Side chains at the interface of a minibinder and FbpC

The surface covered by this minibinder ran from exposed leucines and prolines, across a group of phenylalanines, to a polar stretch rich in charged residues. It belonged to FbpC, the ATP-binding protein of an Fe(3+) importer from Sphingomonadales. All structures and outcomes here were computed predictions, and none was measured.

The target sequence: MSLEFRHIAHAYGPVRALEDISFTARTGEITCLLGSSGCGKSTLLNLAAGLLPVQQGSILIDGKVLADPSNNPPPEKRPVGLVFQDGALFPHMTIANNVRFGTAEDAGSVVIDRWLERVGLQGLGERYPHELSGGQQQRAALARAMAPHPQVLLMDEPFASVDIVLRRRLRRDCRMLLRDQGATALVVTHDPHEALDIADRIAVMEAGQIVQFGTPAELRDHPATASVGATFGGAQVVEADRSGDALRTPFGKWHAGSVAGELPDAPSLELLVAADRLDLLKDDKGLRVRDIQPLDDTYRVVLANDEEAEITVETQSRISGDERYSVTPQRASVRAFPRA

The 93-residue starting binder: MSPLLVTMLQFLAFNLKMLRDPELKKFVSKLFKIFQEKALNGEEVTPEEMDEIVQEVADEDGMEAEMSVEDHVSDDPDYNHRTVTLIPRKRKN

In silico complex, binder last:
């Protein structure tokens, strides 16, 4: 079952949270909504879950209207499963009873034990939530949400209560479970690493709009904005003012020949700059070295201008903290985007 | 929308999907509608105000409800959040 949003707009009193949102979470795929707090990502999830009525546009499951301004089924009639930020297990119930709570009344112990086995909790059914680690609680919450075989699974910051050290492994385990079950899932997160670890496709949201929707590779290789490219490509955003073939940046004047492909016809630009595509030259009038971190085969060098703006360079050359350096991008190594 | 209201609405929606007792569902549905209206109006609700509303509705419907709010502090501050749990029960009459 696919989940589709068509021209969704939403306001909380005078505040417009969503402008015009359209996208599809494909059948059997994990789709992430990624954005900062206040960007509207949770609002979309809450509209699908029935926590809020649809004000404009429509939401469809498998091509059939689930909700629109004229018809907003309550949450109990939505064919969706929910996973909250902290798992939201009932603290007064055992883990087996939490999972059973999500199933049909006549679900036997064999069905429940099977789900516990699938999520790696075999033998723990008689434990209470407080007797489990955060990762074990997350797996129990997933089992509970999936046990009724929902058409779509909605997950709101599902790893928020898990220690940062454990999150990456749990995200990968969650992805494998969801894919093994053929689940259609929508996951809301503010963390780009979470989106990269779990999603088949990512909708990047800013200010109530989707700025780009695609696979992790598409977002990395063909970013629609400098911000997307920095988020997924490991590159830096450098502001520049264009004057002919010159690009004036906080780190010096660069040449338009450094730009790969077409240079936007705009006086103000954002340059997407990879740390390993910058050259350093000794220059008494250059940037101050702020930090040097040895890596396996290279050094990561942080340099600063007189106004404390920073740029990072990854180089094989040994750099002295007592020297100043100019920083210049390699030819055709920079992507340029218009700045509004 | 208030983060506390969002958490309450999520928990109530989960309860509505899973509860089988019609009296408990009616009680939870009533709470859901009240907090949904407050969320749509952009209201801010403190934990104390939320509990007062829950207890008032519980008294009207002949129910008992235990509400708790827990703050979660993460190693990553972007993951700091609040959760709400609610355990509705029928009164023994």
């Amino acid at each position: 079952m696919s989940l589709e949003f068509r021209h969704i707009a939403h306001a909380y009193g005078p505040v417009r949270a969503l402008e015009d949102i359209s996208f599809t979470a494909r059948t059997g795929e994990i789709t992430c909504l990624l954005g900062s707090s206040g960007c509207g990502k949770s609002t979309l999830l809450n509209l699908a879950a029935g926590l809020l009525p649809v004000q404009q546009g429509s939401i469809l499951i498998d091509g059939k209207v689930l909700a629109d301004p004229s018809n907003n089924p309550p949450p109990e009639k939505r064919p969706v499963g929910l996973v909250f930020q902290d798992g939201a297990l009932f603290p007064h119930m055992t883990i087996a009873n939490n999972v059973r709570f999500g199933t049909a009344e006549d679900a036997g112990s064999v069905v429940i034990d099977r789900w516990l086995e699938r999520v790696g909790l075999q033998g723990l059914g008689e434990r209470y939530p407080h007797e489990l680690s955060g990762g074990q609680q997350q797996r129990a919450a997933l089992a509970r949400a999936m046990a009724p075989h929902p058409q779509v699974l909605l997950m709101d910051e599902p790893f928020a209560s898990v220690d940062i050290v454990l999150r990456r492994r749990l995200r990968r385990d969650c992805r494998m479970l969801l894919r093994d079950q053929g689940a259609t899932a929508l996951v809301v997160t503010h963390d780009p690493h979470e989106a990269l670890d779990i999603a088949d496709r990512i909708a990047v949201m800013e200010a109530g709009q989707i700025v780009q929707f695609g696979t992790p590779a598409e977002l990395r290789d063909h970013p629609a904005t400098a911000s997307v490219g920095a988020t997924f490509g490991g590159a830096q955003v450098v502001e520049a003012d264009r004057s002919g073939d010159a690009l004036r940046t906080p780190f010096g004047k660069w040449h338009a020949g450094s730009v790969a492909g077409e240079l936007p016809d705009a006086p103000s630009l954002e340059l997407l700059v990879a740390a390993d595509r910058l050259d350093l030259l000794k220059d008494d009038k250059g940037l101050r070295v702020r930090d040097i971190q040895p890596l396996d085969d290279t050094y990561r060098v942080v340099l600063a201008n007189d106004e404390e703006a920073e740029i990072t360079v990854e180089t094989q050359s040994r750099i002295s903290g007592d020297e100043r350096y100019s920083v210049t991008p390699q030819r055709a190594s920079v992507r340029a985007f218009p700045r509004a | 929308m208030s983060p506390l209201l969002v958490t309450m609405l999520q928990f109530l929606a989960f309860n509505l999907k899973m509860l089988r007792d019609p009296e408990l569902k009616k009680f939870v549905s009533k709470l859901f509608k009240i907090f949904q209206e407050k969320a749509l109006n952009g209201e801010e609700v403190t934990p104390e105000e939320m509990d007062e509303i829950v207890q008032e509705v519980a008294d009207e419907d002949g129910m008992e409800a235990e509400m708790s709010v827990e703050d979660h502090v993460s190693d990553d501050p972007d993951y700091n959040h609040r959760t709400v749990t609610l355990i509705p029960r029928k009164r023994k009459n």

Each round mutated the template, the best binder so far. Mutated residues always belong to the binder, and the partners they touch belong to the target.

Round 1 tried Q10L/Q36M/D75S. Q10, in the first helix, touched target L51 and F84 and hydrogen-bonded to D156. Q36, in the second, bonded to the L51 backbone, while loop residue D75 met I164 near D163. Computed binding went down sharply. No reliable pose emerged, so the contacts could not explain why.

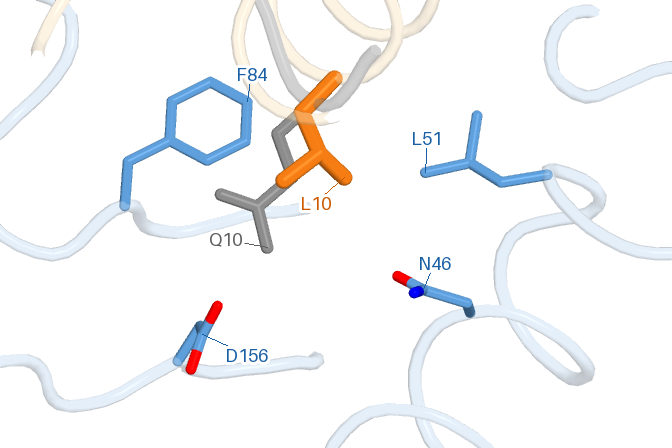
Q10L, with the old side chain gray, the new one orange, and target N46, L51, F84 and D156 blue. These views use one predicted model apiece and draw its polar contacts as dashes; the text follows the consensus of the predictions, so the two can differ.

Round 2 combined K17I/F32R/H81Q. First-helix K17 hydrogen-bonded to the target backbone at P75, R78 and V80, second-helix F32 lay against L51 and P75, and strand residue H81 met Q85 and A160. The variant was predicted to bind more weakly. I17 touched only L82, R32 kept only P75, and Q81 bonded to Q85. Losing lysine's backbone bonds or phenylalanine's nonpolar cover could each have mattered.

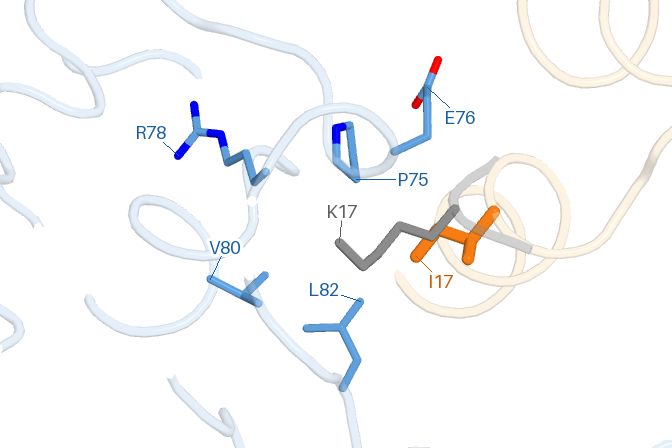
K17I beside target P75, E76, R78, V80 and L82.

Round 3 made M1P at the binder's N-terminus, where methionine touched target Y12 and L52. Computed binding went up, and this became the template. Proline kept Y12, while binder F11 gained target A88 and binder M18 gained target R144. Perhaps the rigid ring settled against tyrosine at less cost in flexibility.

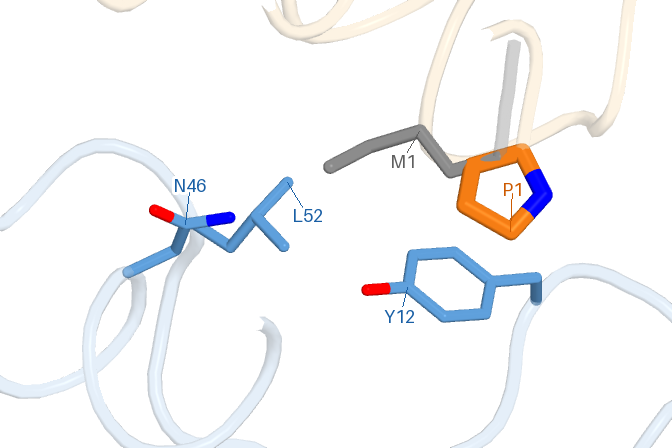
M1P beside target Y12, N46 and L52.

Round 4 lengthened a loop residue resting on target H190, with D78E. Computed binding held about level, and the template stayed. Glutamate offered the same charge to the same partner.

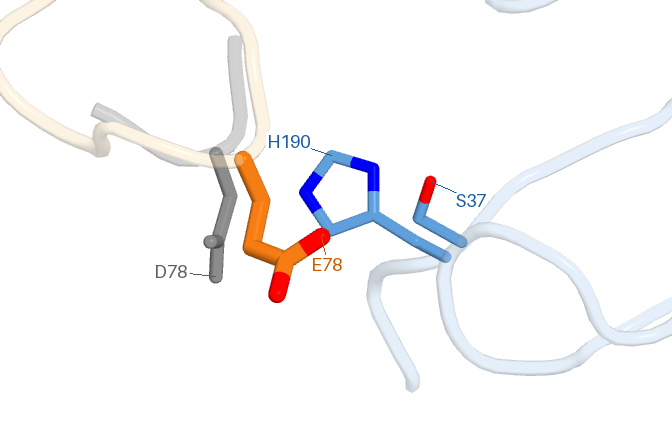
D78E with target S37 and H190.

Round 5 brought M18E/D76F/H81M. First-helix M18 lay against target F101, G102 and R144, loop residue D76 grazed R167, and H81 met Q85 and A160. This was expected to be a weaker binder. E18 retained only F101, although F76 reached H190 and D191, and M81 touched Q85 and S161. Putting a charge where methionine had nestled was one plausible cost.

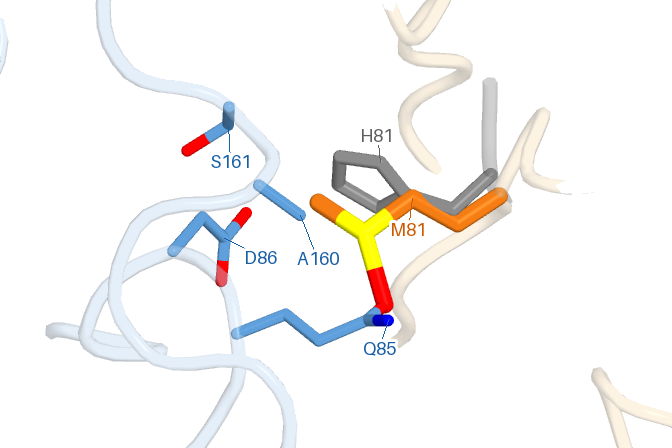
H81M among target Q85, D86, A160 and S161.

Round 6 tested F32W, enlarging the ring that sat on target L51 and P75. Computed binding went far down. Tryptophan kept both partners, but binder F14, L16 and I87 lost target R144, E76 and H92, respectively. The extra bulk probably shifted the binder, with effects well beyond the mutated site.

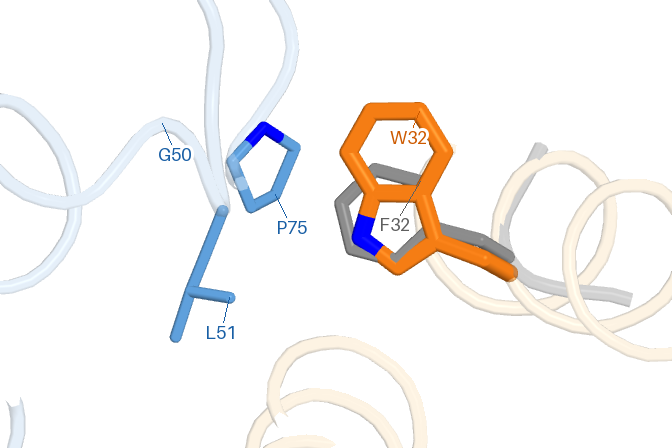
F32W against target G50, L51 and P75.

In round 7 came P1V/L9M/Q10D. P1 touched target Y12, first-helix L9 brushed L51, and Q10 met L51 and F84 while bonding to D156. The design was predicted to bind more weakly. V1 kept Y12 and M9 remained peripheral. D10 kept its nonpolar partners but placed a negative charge near D156, making repulsion a likely contributor.

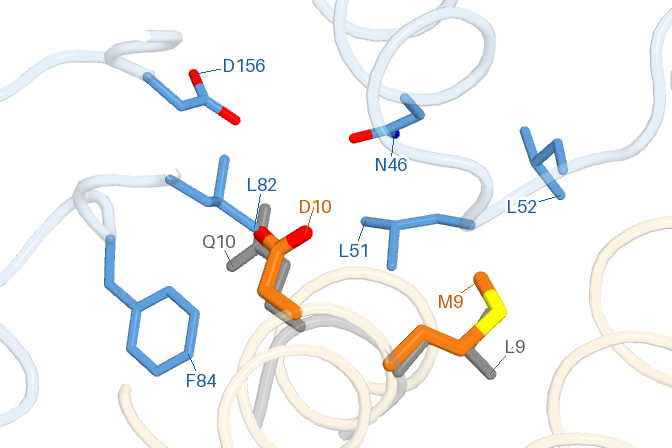
Q10D and L9M with target L51, L52, F84 and D156.

Round 8 made A39S in the second helix, where alanine grazed target Y12. Computed binding went down. Serine lightly touched Y12 and L52, and binder M18 lost target R144. A hydroxyl may have suited this nonpolar spot poorly, though the contacts offered little explanation.

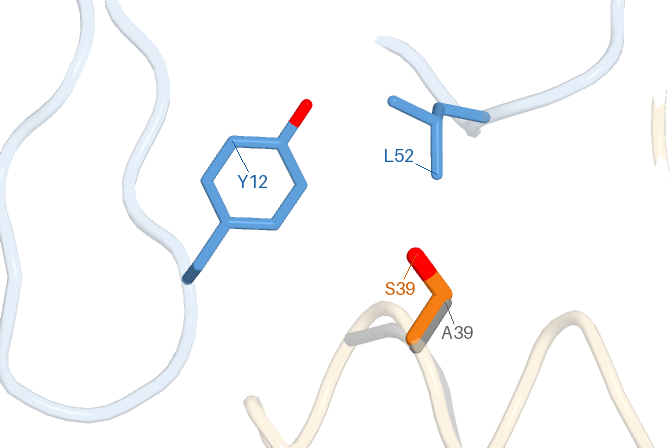
A39S near target Y12 and L52.

Round 9 introduced L40N/D78Y/Y79K. Second-helix L40 covered target L52 and P53 and shared a backbone hydrogen bond with G13. D78 touched H190, and its loop neighbor Y79 met A160, R167 and H190 and bonded to D191. A weaker binder was predicted. N40 bonded to Q55 but lost G13 and L52, Y78 added S37, and K79 kept only the similarly charged R167. Both lost packing and repulsion may have contributed.

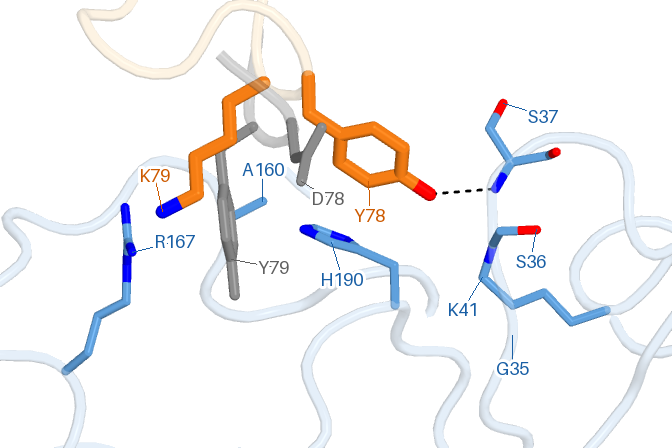
Y79K and D78Y with target S37, A160, R167 and H190.

Round 10 combined V6I/F11E/D78E. In the first helix, V6 grazed target N46 and F11 touched A88, while D78 rested on H190. The variant was predicted to bind more tightly, and all three mutations joined the template. I6 brushed N46 and L52, E11 had no lasting partner, and E78 kept H190. Binder Q36 gained target P53, while binder Q10 lost its bond to target D156. Since D78E alone had changed little, the helix mutations seemed the likelier cause, but the contacts gave no clear mechanism.

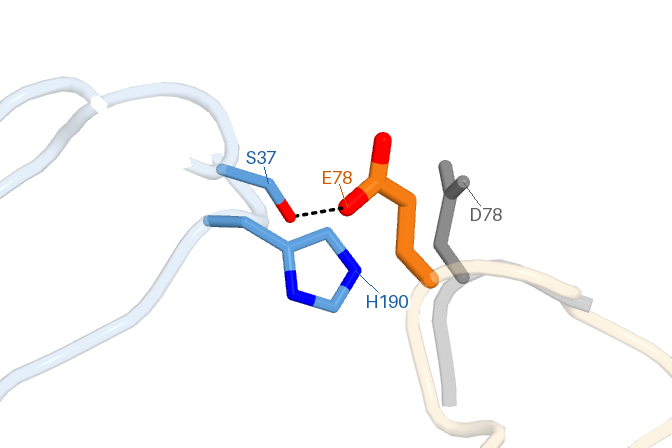
D78E beside target S37 and H190.

Round 11 tried Q10F/A39L/N41Y. Q10 now touched target F84, while on the second helix A39 skimmed Y12 and L52, and N41 skimmed G13. Computed binding went down. F10 spread across L45, L51, F84 and D156, L39 met L52, and Y41 found no stable partner. Binder F14 and Q36 lost target A88 and P53, respectively, suggesting that the larger residues disturbed the fit.

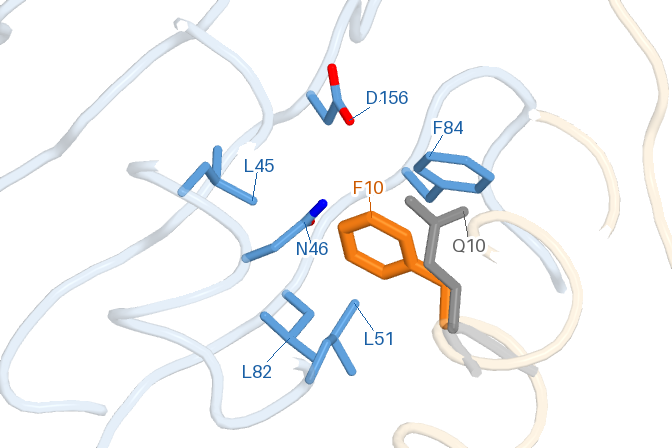
Q10F among target L45, L51, F84 and D156.

Round 12 made F32V/Y79R/I87V. F32 covered target L51 and P75, Y79 met A160, R167 and H190, and strand residue I87 had no persistent contact. This design was expected to be a weaker binder. Neither valine held onto the target. R79 touched H190 and bonded to the A160 backbone, but sat near positive R167. Losing either aromatic ring could have been costly.

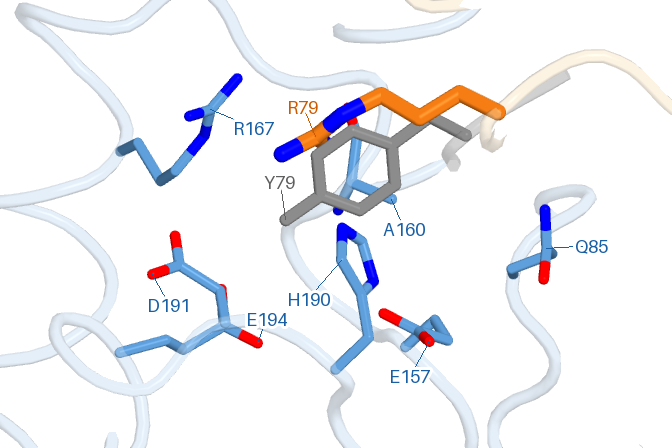
Y79R with target A160, R167, H190 and D191.

Round 13 tested I6M, where isoleucine brushed target N46 and L52. Predicted binding was essentially unchanged, so I6 stayed. Methionine settled against N46, L51 and L52, and binder Q10 regained its bond to target D156. The cost of ordering a flexible chain may have offset those contacts.

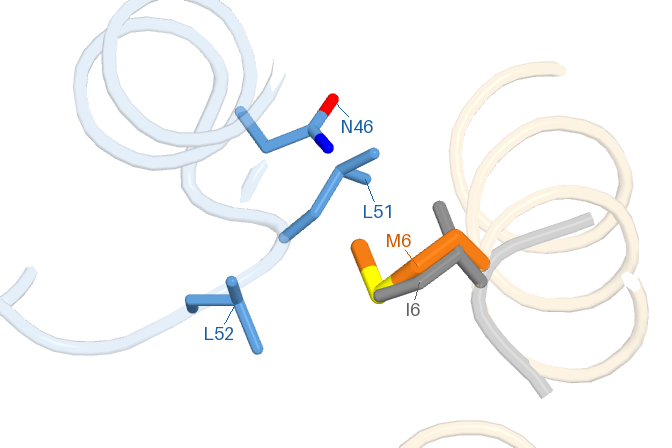
I6M beside target N46, L51 and L52.

Round 14 made R82Y, at a strand position without a regular target partner. Computed binding stayed about the same, and the template was kept. Some contacts shifted elsewhere, but tyrosine also left the target alone, probably explaining the tolerance.

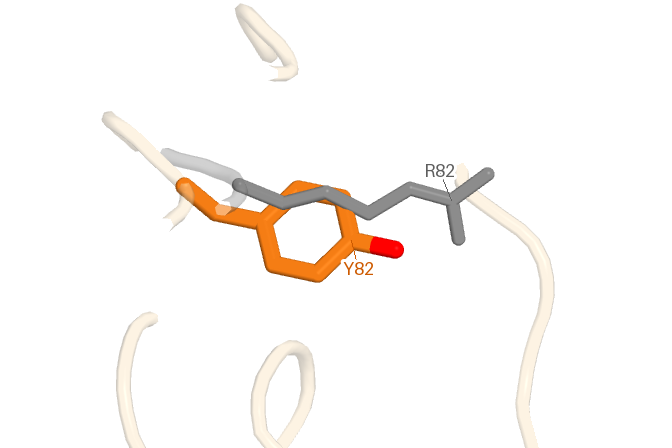
R82Y, with no target residue near enough to draw.

Round 15 brought Q36W/Y79R/H81L. Q36 bonded to the target L51 backbone and touched P53, Y79 met A160, R167 and H190, and H81 bonded to Q85. The variant was predicted to bind far more weakly. W36 kept only P53, L81 lost contact, and R79 moved to Q85 and E157 and formed a salt bridge with D156. Binder L40 also lost target G13 and L52. The new salt bridge apparently could not repay such widespread losses.

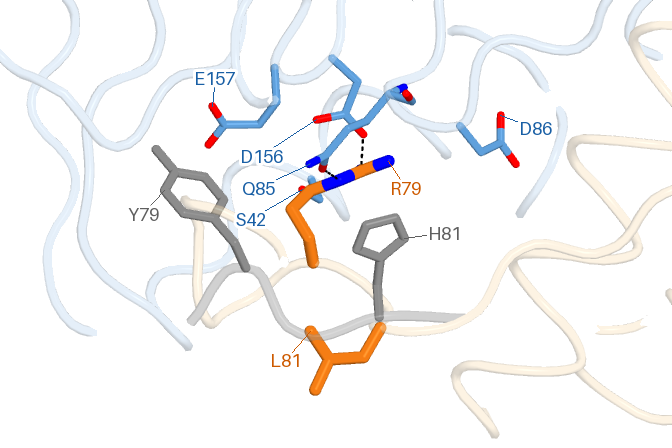
Y79R and H81L near target Q85, D86, D156 and E157, with the old binder laid onto the new pose.

Round 16 tested Q10M, where glutamine touched target F84. Computed binding barely moved, and Q10 stayed. Methionine met both L51 and F84, suggesting that a flexible, neutral chain could serve here without hydrogen bonding.

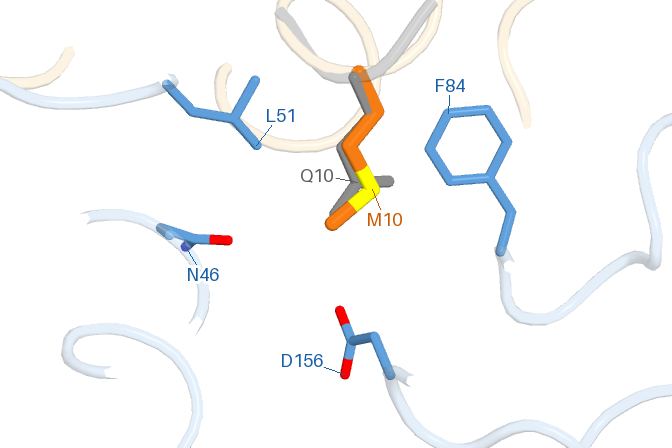
Q10M with target N46, L51, F84 and D156.

The best design was therefore that of round 10, carrying M1P/V6I/F11E/D78E, and it was expected to be a far stronger binder than the start.

Its sequence: PSPLLITMLQELAFNLKMLRDPELKKFVSKLFKIFQEKALNGEEVTPEEMDEIVQEVADEDGMEAEMSVEDHVSDDPEYNHRTVTLIPRKRKN

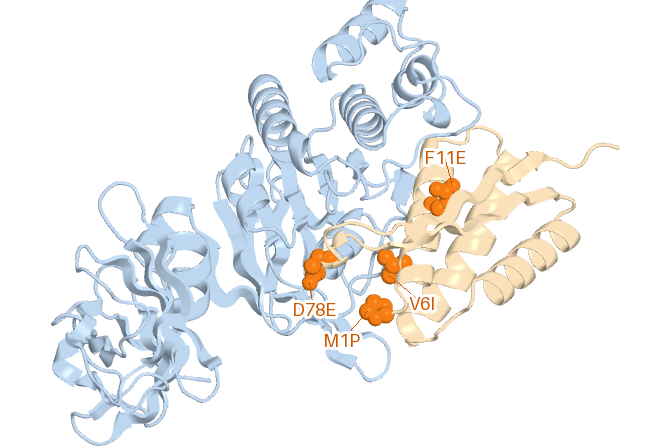
The final complex, with the target pale blue, the binder pale orange, and M1P/V6I/F11E/D78E as orange spheres.

So what did this target want? The predictions favored binder proline at position 1 against target Y12, and phenylalanine at 32 over target L51 and P75. They preferred alanine to serine at 39, accepted glutamine or methionine at 10, and favored I6, E11 and E78 as a set.

The modelled interface also rested on nonpolar binder F14 and M18 around target F90 and R144, binder L40 on target L52 and P53, and aromatic binder Y79 beside target R167 and H190. Binder K17 and Q36 supplied hydrogen bonds to the target backbone, and binder H81 to target Q85. That evidence was less direct, since F14 was never mutated and the others changed only in combinations.

The predictions argued most clearly against tryptophan at binder position 32. More tentatively, they disfavored acids at 10 or 18, a positive charge at 79, and bulky replacements at 10 or 36.